Fitting a Minibinder to the Acidic Face of a PepSY-like Domain

How does a small helical protein grip a surface crowded with carboxylates? Such groups repel one another and are costly to take out of water, so a binder has to offer them something in return. That was the problem posed by our target, a putative beta-lactamase-inhibitor-like PepSY-like domain-containing protein from Cytophagales. The structures and outcomes you will see are predictions from a structural model, plausible but never measured.

The target sequence was: MKTILVALAMVLAISQGNAQKISTKDVPVNIKSSLEKNYAVRDVDWSKEGANYEASFEQKGTEISVVLDGTGSILEIEREIKKSELPSAIHDLLKKDYVAFEIEETAKIESKGEITYEVEVEKGKQNFDLIFDVNGKLLKKLSKEDEEKE

The starting binder, with 73 residues, was: MDPIVRAVLSDISIVNSIIHPLRRDYKLAVRSGDKKEAARLNAIIRFYKAIRRGLIAFGSKYDPDFEKIKDAQ

This is the structural model for those sequences.
Amino acid sequence: MKTILVALAMVLAISQGNAQKISTKDVPVNIKSSLEKNYAVRDVDWSKEGANYEASFEQKGTEISVVLDGTGSILEIEREIKKSELPSAIHDLLKKDYVAFEIEETAKIESKGEITYEVEVEKGKQNFDLIFDVNGKLLKKLSKEDEEKE
Amino acid sequence: MDPIVRAVLSDISIVNSIIHPLRRDYKLAVRSGDKKEAARLNAIIRFYKAIRRGLIAFGSKYDPDFEKIKDAQ
């Protein structure tokens, strides 16, 4: 059974598997304008998946990704955070269930009024992306180990 | 700031500048369903993350306040 993110819109939208990179000049003006109303951006990497656009950029050393629909409404924001910004409940779960794992990346995801946290952990060859809710409940675990067998 | 601490922080920043665009490409490969490309990119990213972890470990061994200093950046 495939490991799939819980009913967060970003993960369910990704199940289509058709995202592709596009140049800034091919992004509709209303989409670019919507992003610029919320962020002072330069050098944005754009991709398109179905009717949705994703902007990836850096602001003050922080990686940010924003998903917009065709009307320019923001559907999701993923922002890199420091480990100290993780809720203590997530730290507690990691200390209990992921003994001696290193935390490599942490991000806060805001999607359709819900907040989740993505945490990448690594121990030797073991490498997982973990998705938590604000209360430290593990919603999804995705293995990122070596090349997957088909 | 101690010149060694400054140098370690600078090197971490350089490694992050390599990791960040690779992670963007990795996320796109995942959303594209390109499992082989995602795995290839993750292997490269893990190599640079191991370098970053080593720099952090050296910094922490060199200066007990290193992680506090790094987090203030």
């Amino acid at each position: 059974m495939k490991t799939i993110l819980v009913a967060l819109a970003m993960v369910l939208a990704i199940s289509q598997g058709n995202a592709q990179k596009i140049s800034t000049k091919d992004v509709p003006v209303n989409i670019k304008s919507s992003l610029e109303k919320n962020y002072a951006v330069r050098d944005v990497d754009w991709s398109k998946e179905g009717a949705n656009y994703e902007a990836s950029f850096e602001q003050k050393g922080t990686e940010i990704s924003v998903v917009l629909d065709g009307t320019g409404s923001i559907l999701e924001i993923e922002r890199e955070i420091k480990k100290s910004e993780l809720p203590s409940a997530i730290h507690d779960l990691l200390k209990k269930d992921y003994v001696a794992f290193e935390i490599e990346e942490t991000a806060k995801i805001e999607s359709k009024g819900e907040i989740t946290y993505e945490v990448e952990v690594e121990k030797g060859k073991q490498n997982f992306d973990l998705i938590f809710d604000v209360n430290g409940k593990l919603l999804k675990k995705l293995s990122k180990e070596d090349e997957e067998k088909e | 700031m101690d010149p060694i601490v400054r140098a370690v922080l600078s090197d971490i920043s350089i490694v992050n500048s390599i990791i960040h665009p690779l992670r963007r490409d990795y996320k796109l490969a995942v959303r594209s369903g390109d499992k082989k490309e995602a795995a290839r990119l993750n292997a490269i990213i893990r190599f640079y993350k191991a370098i970053r972890r080593g720099l952090i470990a050296f910094g922490s061994k060199y200066d007990p306040d290193f992680e506090k200093i790094k987090d203030a950046q």

The binder laid its first two helices against the target's glutamate-rich strands. Each candidate was built on the best design so far, the baseline, and compared with it.

Following H20N/L28V, both in the first helix, predicted binding was enhanced. The binder's Asn20 rested against the target's Glu63, as histidine had. The shorter Val28 kept the target's Gln20 and Lys21 but let go of Ala19, while the binder's Asp25 and Lys27 gained salt bridges to Lys21 and Glu54, respectively. Valine may have let the helix settle closer, though neither mutation was tested alone. This became the baseline.

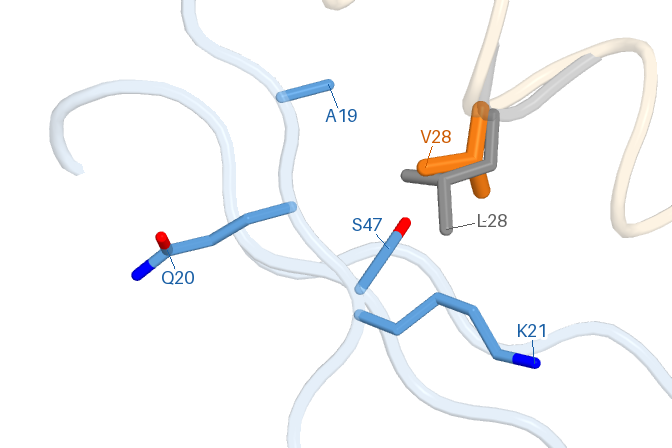
L28V near the target's Ala19, Gln20 and Lys21, with the old side chain gray, the new one orange and target residues blue. Only one of the repeated predictions is pictured each time, with dashes for its possible hydrogen bonds; the description keeps to bonds found in a majority of the models.

For K27R/R53Y, the computed verdict was strongly detrimental. In the first helix, Arg27 kept lysine's salt bridge to the target's Glu54 but lost Glu78 and Ser65. In the second, Arg53 had lain against Glu102 and paired with Glu104 and Glu122, whereas the uncharged tyrosine found no lasting partner. Either loss could have been responsible.

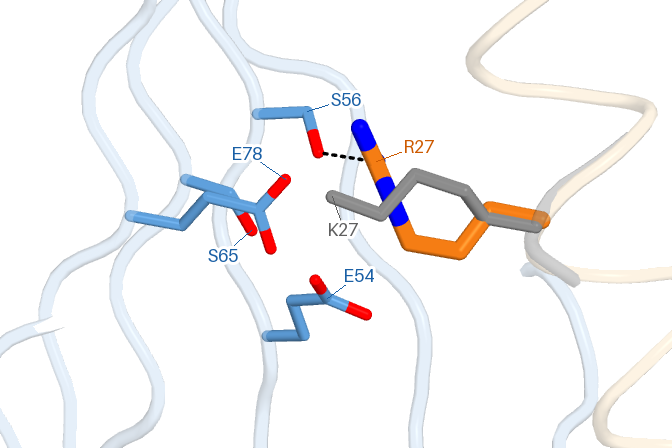
K27R with the target's Glu54, Ser65 and Glu78.

R31K made predicted binding little different, and the baseline stayed. Lysine, late in the first helix, preserved the salt bridge to the target's Glu54 and gave up arginine's contacts with Ala13, Gly17 and Asn18, which apparently contributed little.

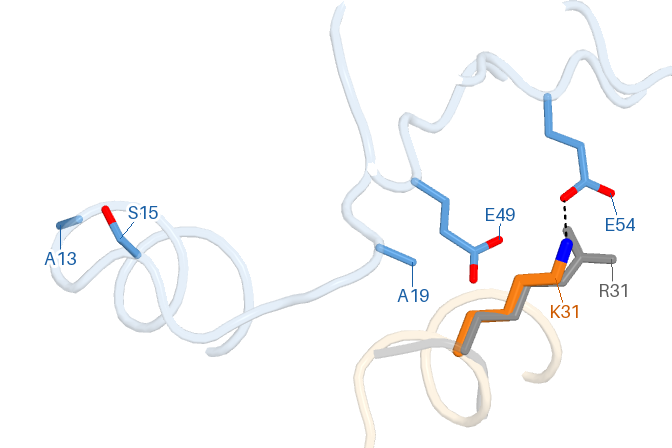
R31K with the target's Ala13, Glu49 and Glu54.

With R46Q/R52Y, modelled binding went sharply down. Both positions lay in the second helix. Arg46 had paired with the target's Glu122 and hydrogen-bonded to the Gly124 backbone, but glutamine merely brushed Lys144. Arg52 had bridged Glu104 and Glu105 while hydrogen-bonding to the Glu104 backbone, and tyrosine held none of this. The binder also shifted, making the blame hard to divide.

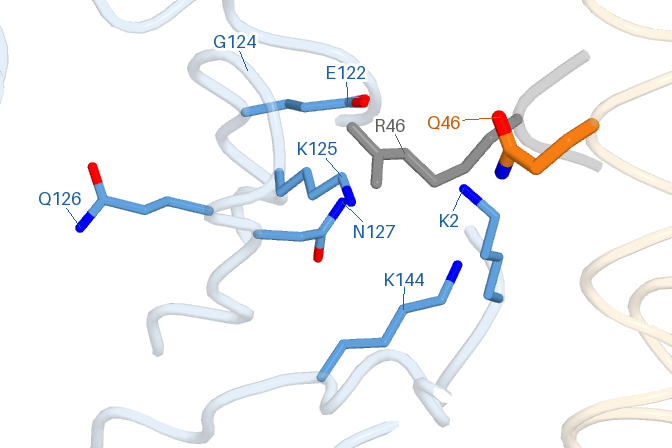
R46Q with the target's Glu122, Gly124, Asn127 and Lys144.

Following R52N, predicted binding was greatly reduced. Here the position was changed alone. Asparagine, short and neutral, made no stable contact with the target, which suggested that arginine's hold on Glu104 and Glu105 was an anchor.

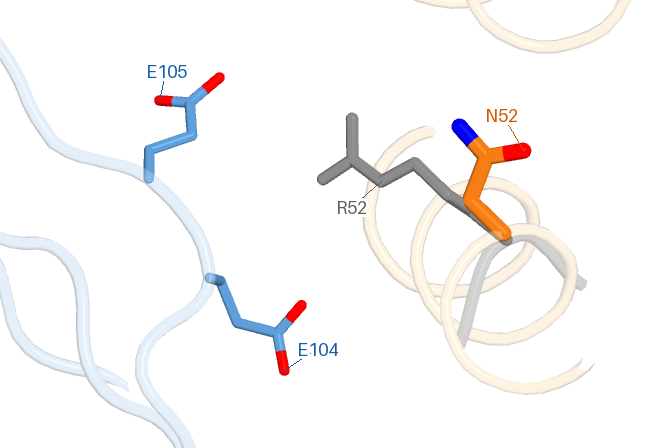
R52N with the target's Glu104 and Glu105.

The R23N/A72R candidate was judged inconsequential for predicted binding and was set aside. In the first helix, Asn23 replaced a salt bridge to the target's Glu105 with a hydrogen bond, seemingly an adequate substitute. In the third, Ala72 had only grazed Lys82, and arginine found nothing to hold.

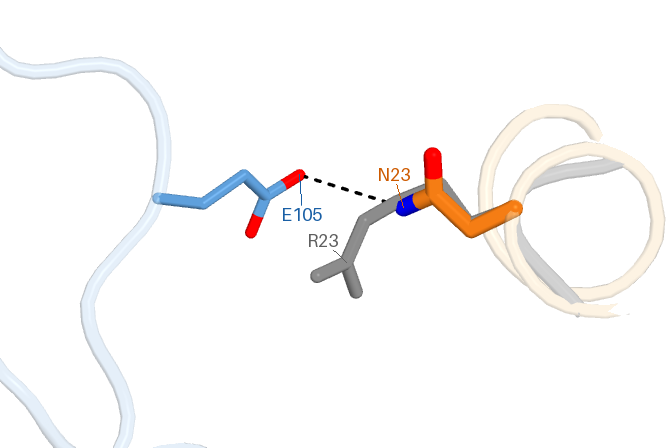
R23N with the target's Glu105.

A39V/R52E made expected binding much weaker. Val39, in the second helix, firmed up a faint contact with the target's Asp146. Glu52, however, brought a negative charge toward Glu104 and Glu105 and engaged neither. Given the R52N result, losing the arginine was the likelier cause.

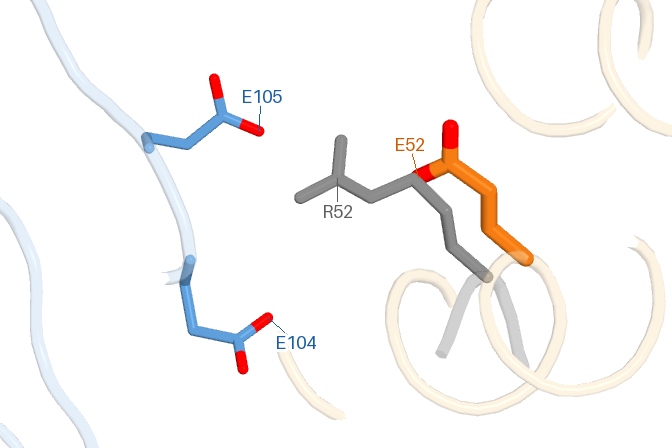
R52E with the target's Glu104 and Glu105.

With D25G/R53E, predicted binding fell steeply, and the model could no longer place the binder reliably. Glycine removed the acid that had paired with the target's Lys21 and may have loosened the first helix. Glutamate reversed a charge that had faced Glu102, Glu104 and Glu122. Both were plausible causes, but there were no trustworthy new contacts to inspect.

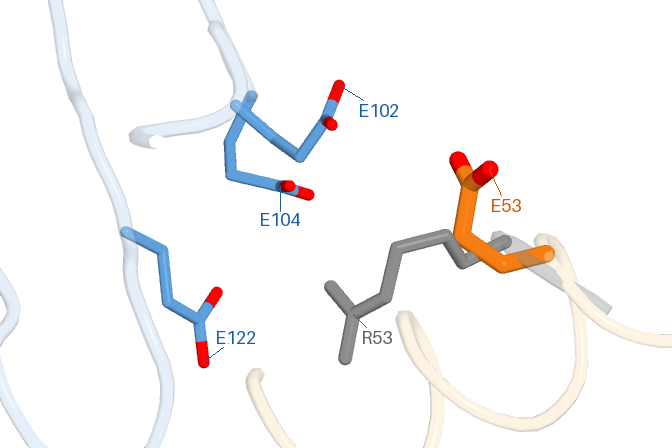
R53E with the target's Glu102, Glu104 and Glu122.

Following K49R, modelled binding was enhanced. Lys49, in the second helix, had packed against the target's Glu104 and Glu105 and paired with Glu105 and Glu120. Arginine kept all this and reached Glu122 too, although it remained near the positive Lys144. Its broad, flat end probably spanned this patch better. The candidate became the baseline.

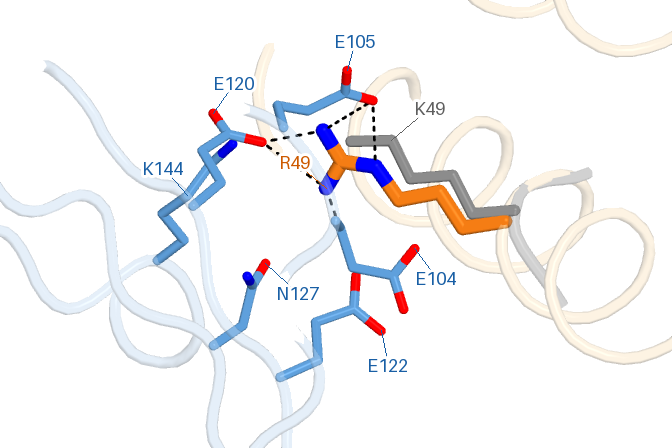
K49R with the target's Glu104, Glu105, Glu120, Glu122 and Lys144.

For R52K, the computed verdict was strongly detrimental. Lysine retained the charge yet lost its hold on the target's Glu104 and Glu105, and the binder's neighboring Arg49 and Arg53 lost some packing. So charge alone seemed insufficient. Arginine's guanidinium group, able to donate hydrogen bonds in several directions, was probably needed to engage backbone and carboxylates together.

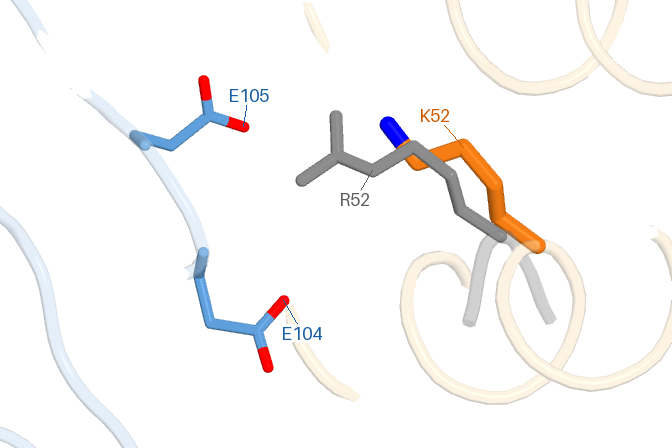
R52K with the target's Glu104 and Glu105.

G33S/R52K made predicted binding far weaker. Ser33, in the loop after the first helix, skimmed the target's Gly17 just as glycine had. Lys52 only grazed Glu105, and the binder's Asp71 let go of Lys82 and Ser84. Serine evidently offered no rescue.

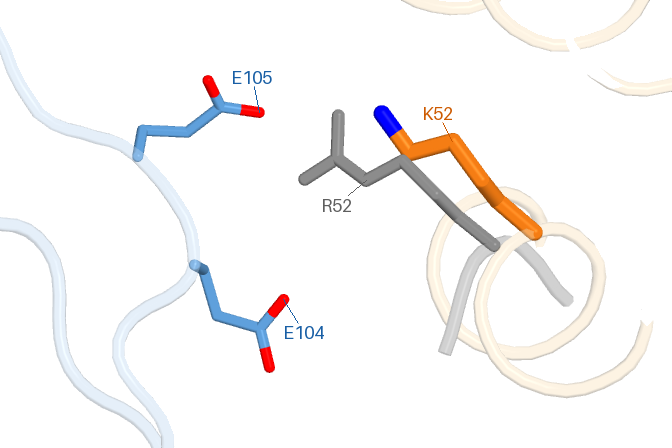
R52K with the target's Glu104 and Glu105.

With R46M, expected binding stayed about where it was, and the baseline kept arginine. Methionine lost the salt bridge to the target's Glu122 and the hydrogen bond to Gly124, but still lay along Glu122, Lys125 and Asn127. A long side chain that packed well therefore seemed sufficient here.

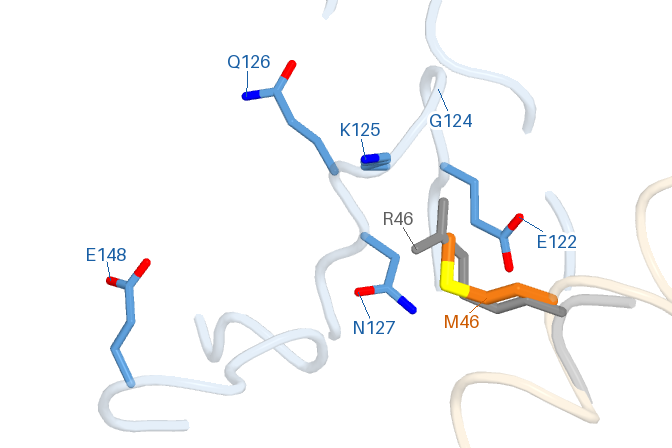
R46M with the target's Glu122, Gly124, Lys125 and Asn127.

Following R23E, predicted binding was greatly reduced. A salt bridge to the target's Glu105 gave way to an acid facing an acid. Since the candidate with neutral asparagine had been tolerated, repulsion probably mattered more than the missing bridge.

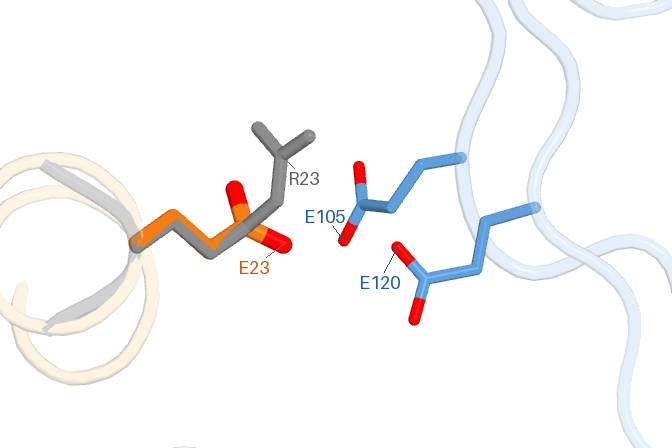
R23E with the target's Glu105 and Glu120.

S32L/R52T proved strongly detrimental in the model. At the end of the first helix, Ser32 had lightly touched the target's Gly17 to Ala19, and the larger leucine packed against Gln20. Thr52 had no steady partner. The binder shifted, and its Asp25 and Val28 lost the target's Lys21. Removing Arg52 could explain the drop, leaving leucine's own effect unknown.

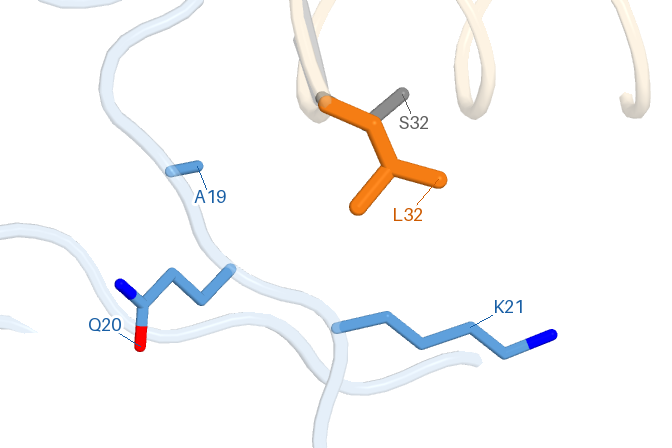
S32L with the target's Ala19, Gln20 and Lys21, the old binder overlaid on the new pose.

R31K, now on the baseline carrying Arg49, made predicted binding essentially no different. Lysine kept the bridge to the target's Glu54, added one to Glu49 and touched Ala19 as the binder shifted. The extra contacts brought no clear gain, and arginine stayed.

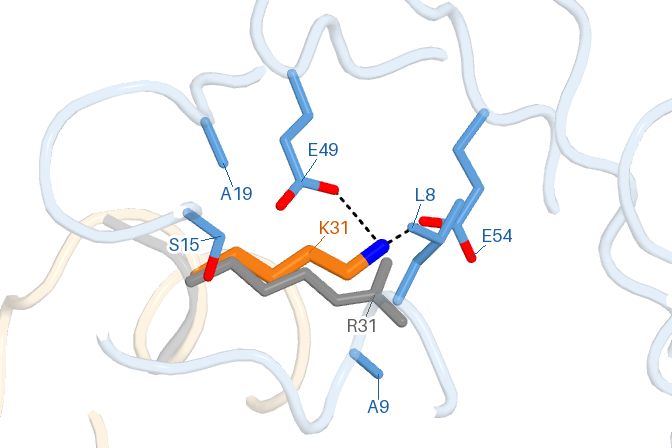
R31K with the target's Ala19, Glu49 and Glu54.

With N20H/R49Y, predicted binding went up. The restored His20 packed on the target's Glu63, as asparagine had. Tyr49 surrendered arginine's salt bridges, but lay against Glu104, Glu105 and Glu120 and hydrogen-bonded to Glu120. It also removed a positive charge from beside Lys144, although the binder's Arg23 now approached that lysine and lost its bridge to Glu105. A ring covering the glutamates' hydrocarbon stems may have suited this spot, but histidine's share could not be separated. This became the baseline.

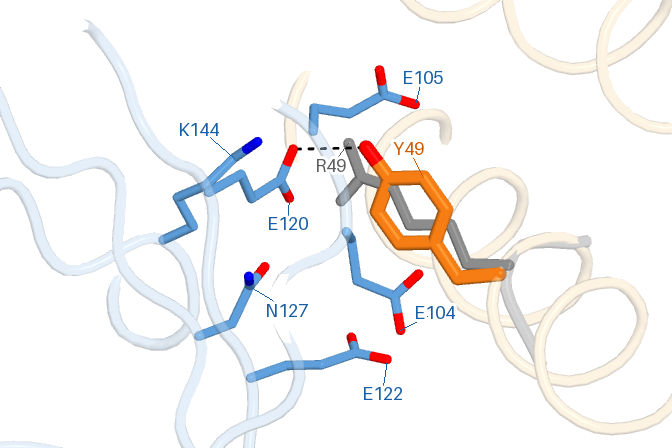
R49Y with the target's Glu104, Glu105, Glu120 and Lys144.

Following R31Q/R52Q, predicted binding was reduced. Gln31 traded the salt bridge to the target's Glu54 for a hydrogen bond and touched Ala19, while Gln52 lost hold of Glu104 and Glu105. The contacts did not explain why this drop was milder than for other candidates lacking Arg52.

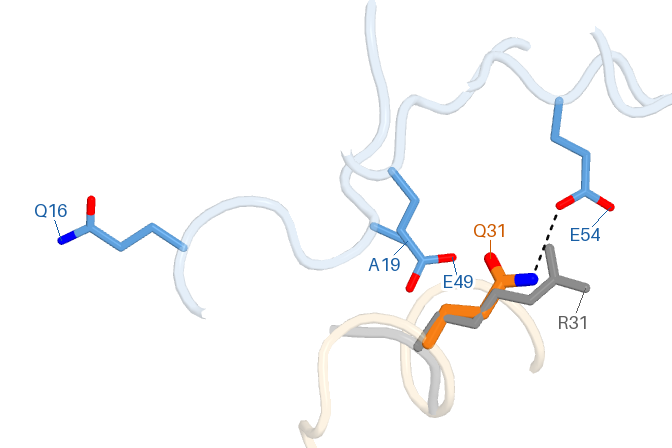
R31Q with the target's Ala19, Glu49 and Glu54.

The best design overall was therefore the N20H/R49Y candidate. With histidine restored, it differed from the start only by L28V/K49Y, yet its predicted binding was far better and its interface was modelled with confidence.

Its sequence was: MDPIVRAVLSDISIVNSIIHPLRRDYKVAVRSGDKKEAARLNAIIRFYYAIRRGLIAFGSKYDPDFEKIKDAQ

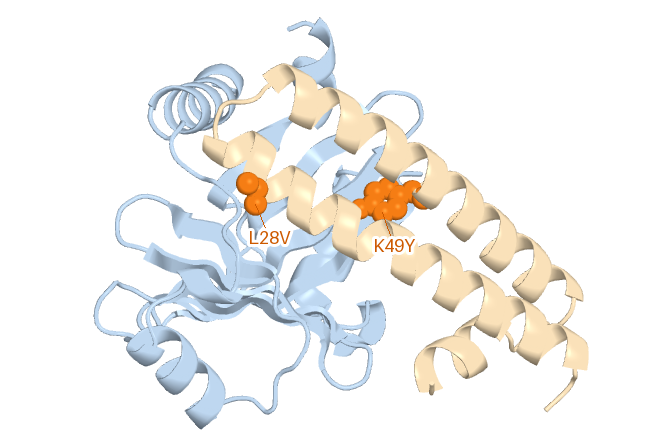
The final complex, with the target pale blue, the binder pale orange and side chains that differ from the start as orange spheres.

So what did this target want? Above all, the predictions favored arginine at binder position 52, holding the target's Glu104 and Glu105. Every candidate that replaced it lost ground, even with lysine. Arg53, beside the target's Glu102, also looked worth keeping, although it was only changed alongside other mutations. At binder position 49 the predictions favored a broad side chain able to pack and hydrogen-bond, arginine over lysine and, in company with His20, tyrosine over arginine. Position 46 accepted a long side chain with or without charge.

Along the binder's first helix, the favored design set Arg24 against the target's Asp45 and Glu63, Lys27 against Glu78, and Asp25 and a compact Val28 against Lys21. Either arginine or lysine served at position 31, facing Glu54, and position 23 appeared to tolerate a neutral hydrogen-bond donor. The predictions warned against an acid at 23, against acids facing the glutamate cluster from 52 or 53, and against assuming that one positive side chain can always stand in for another.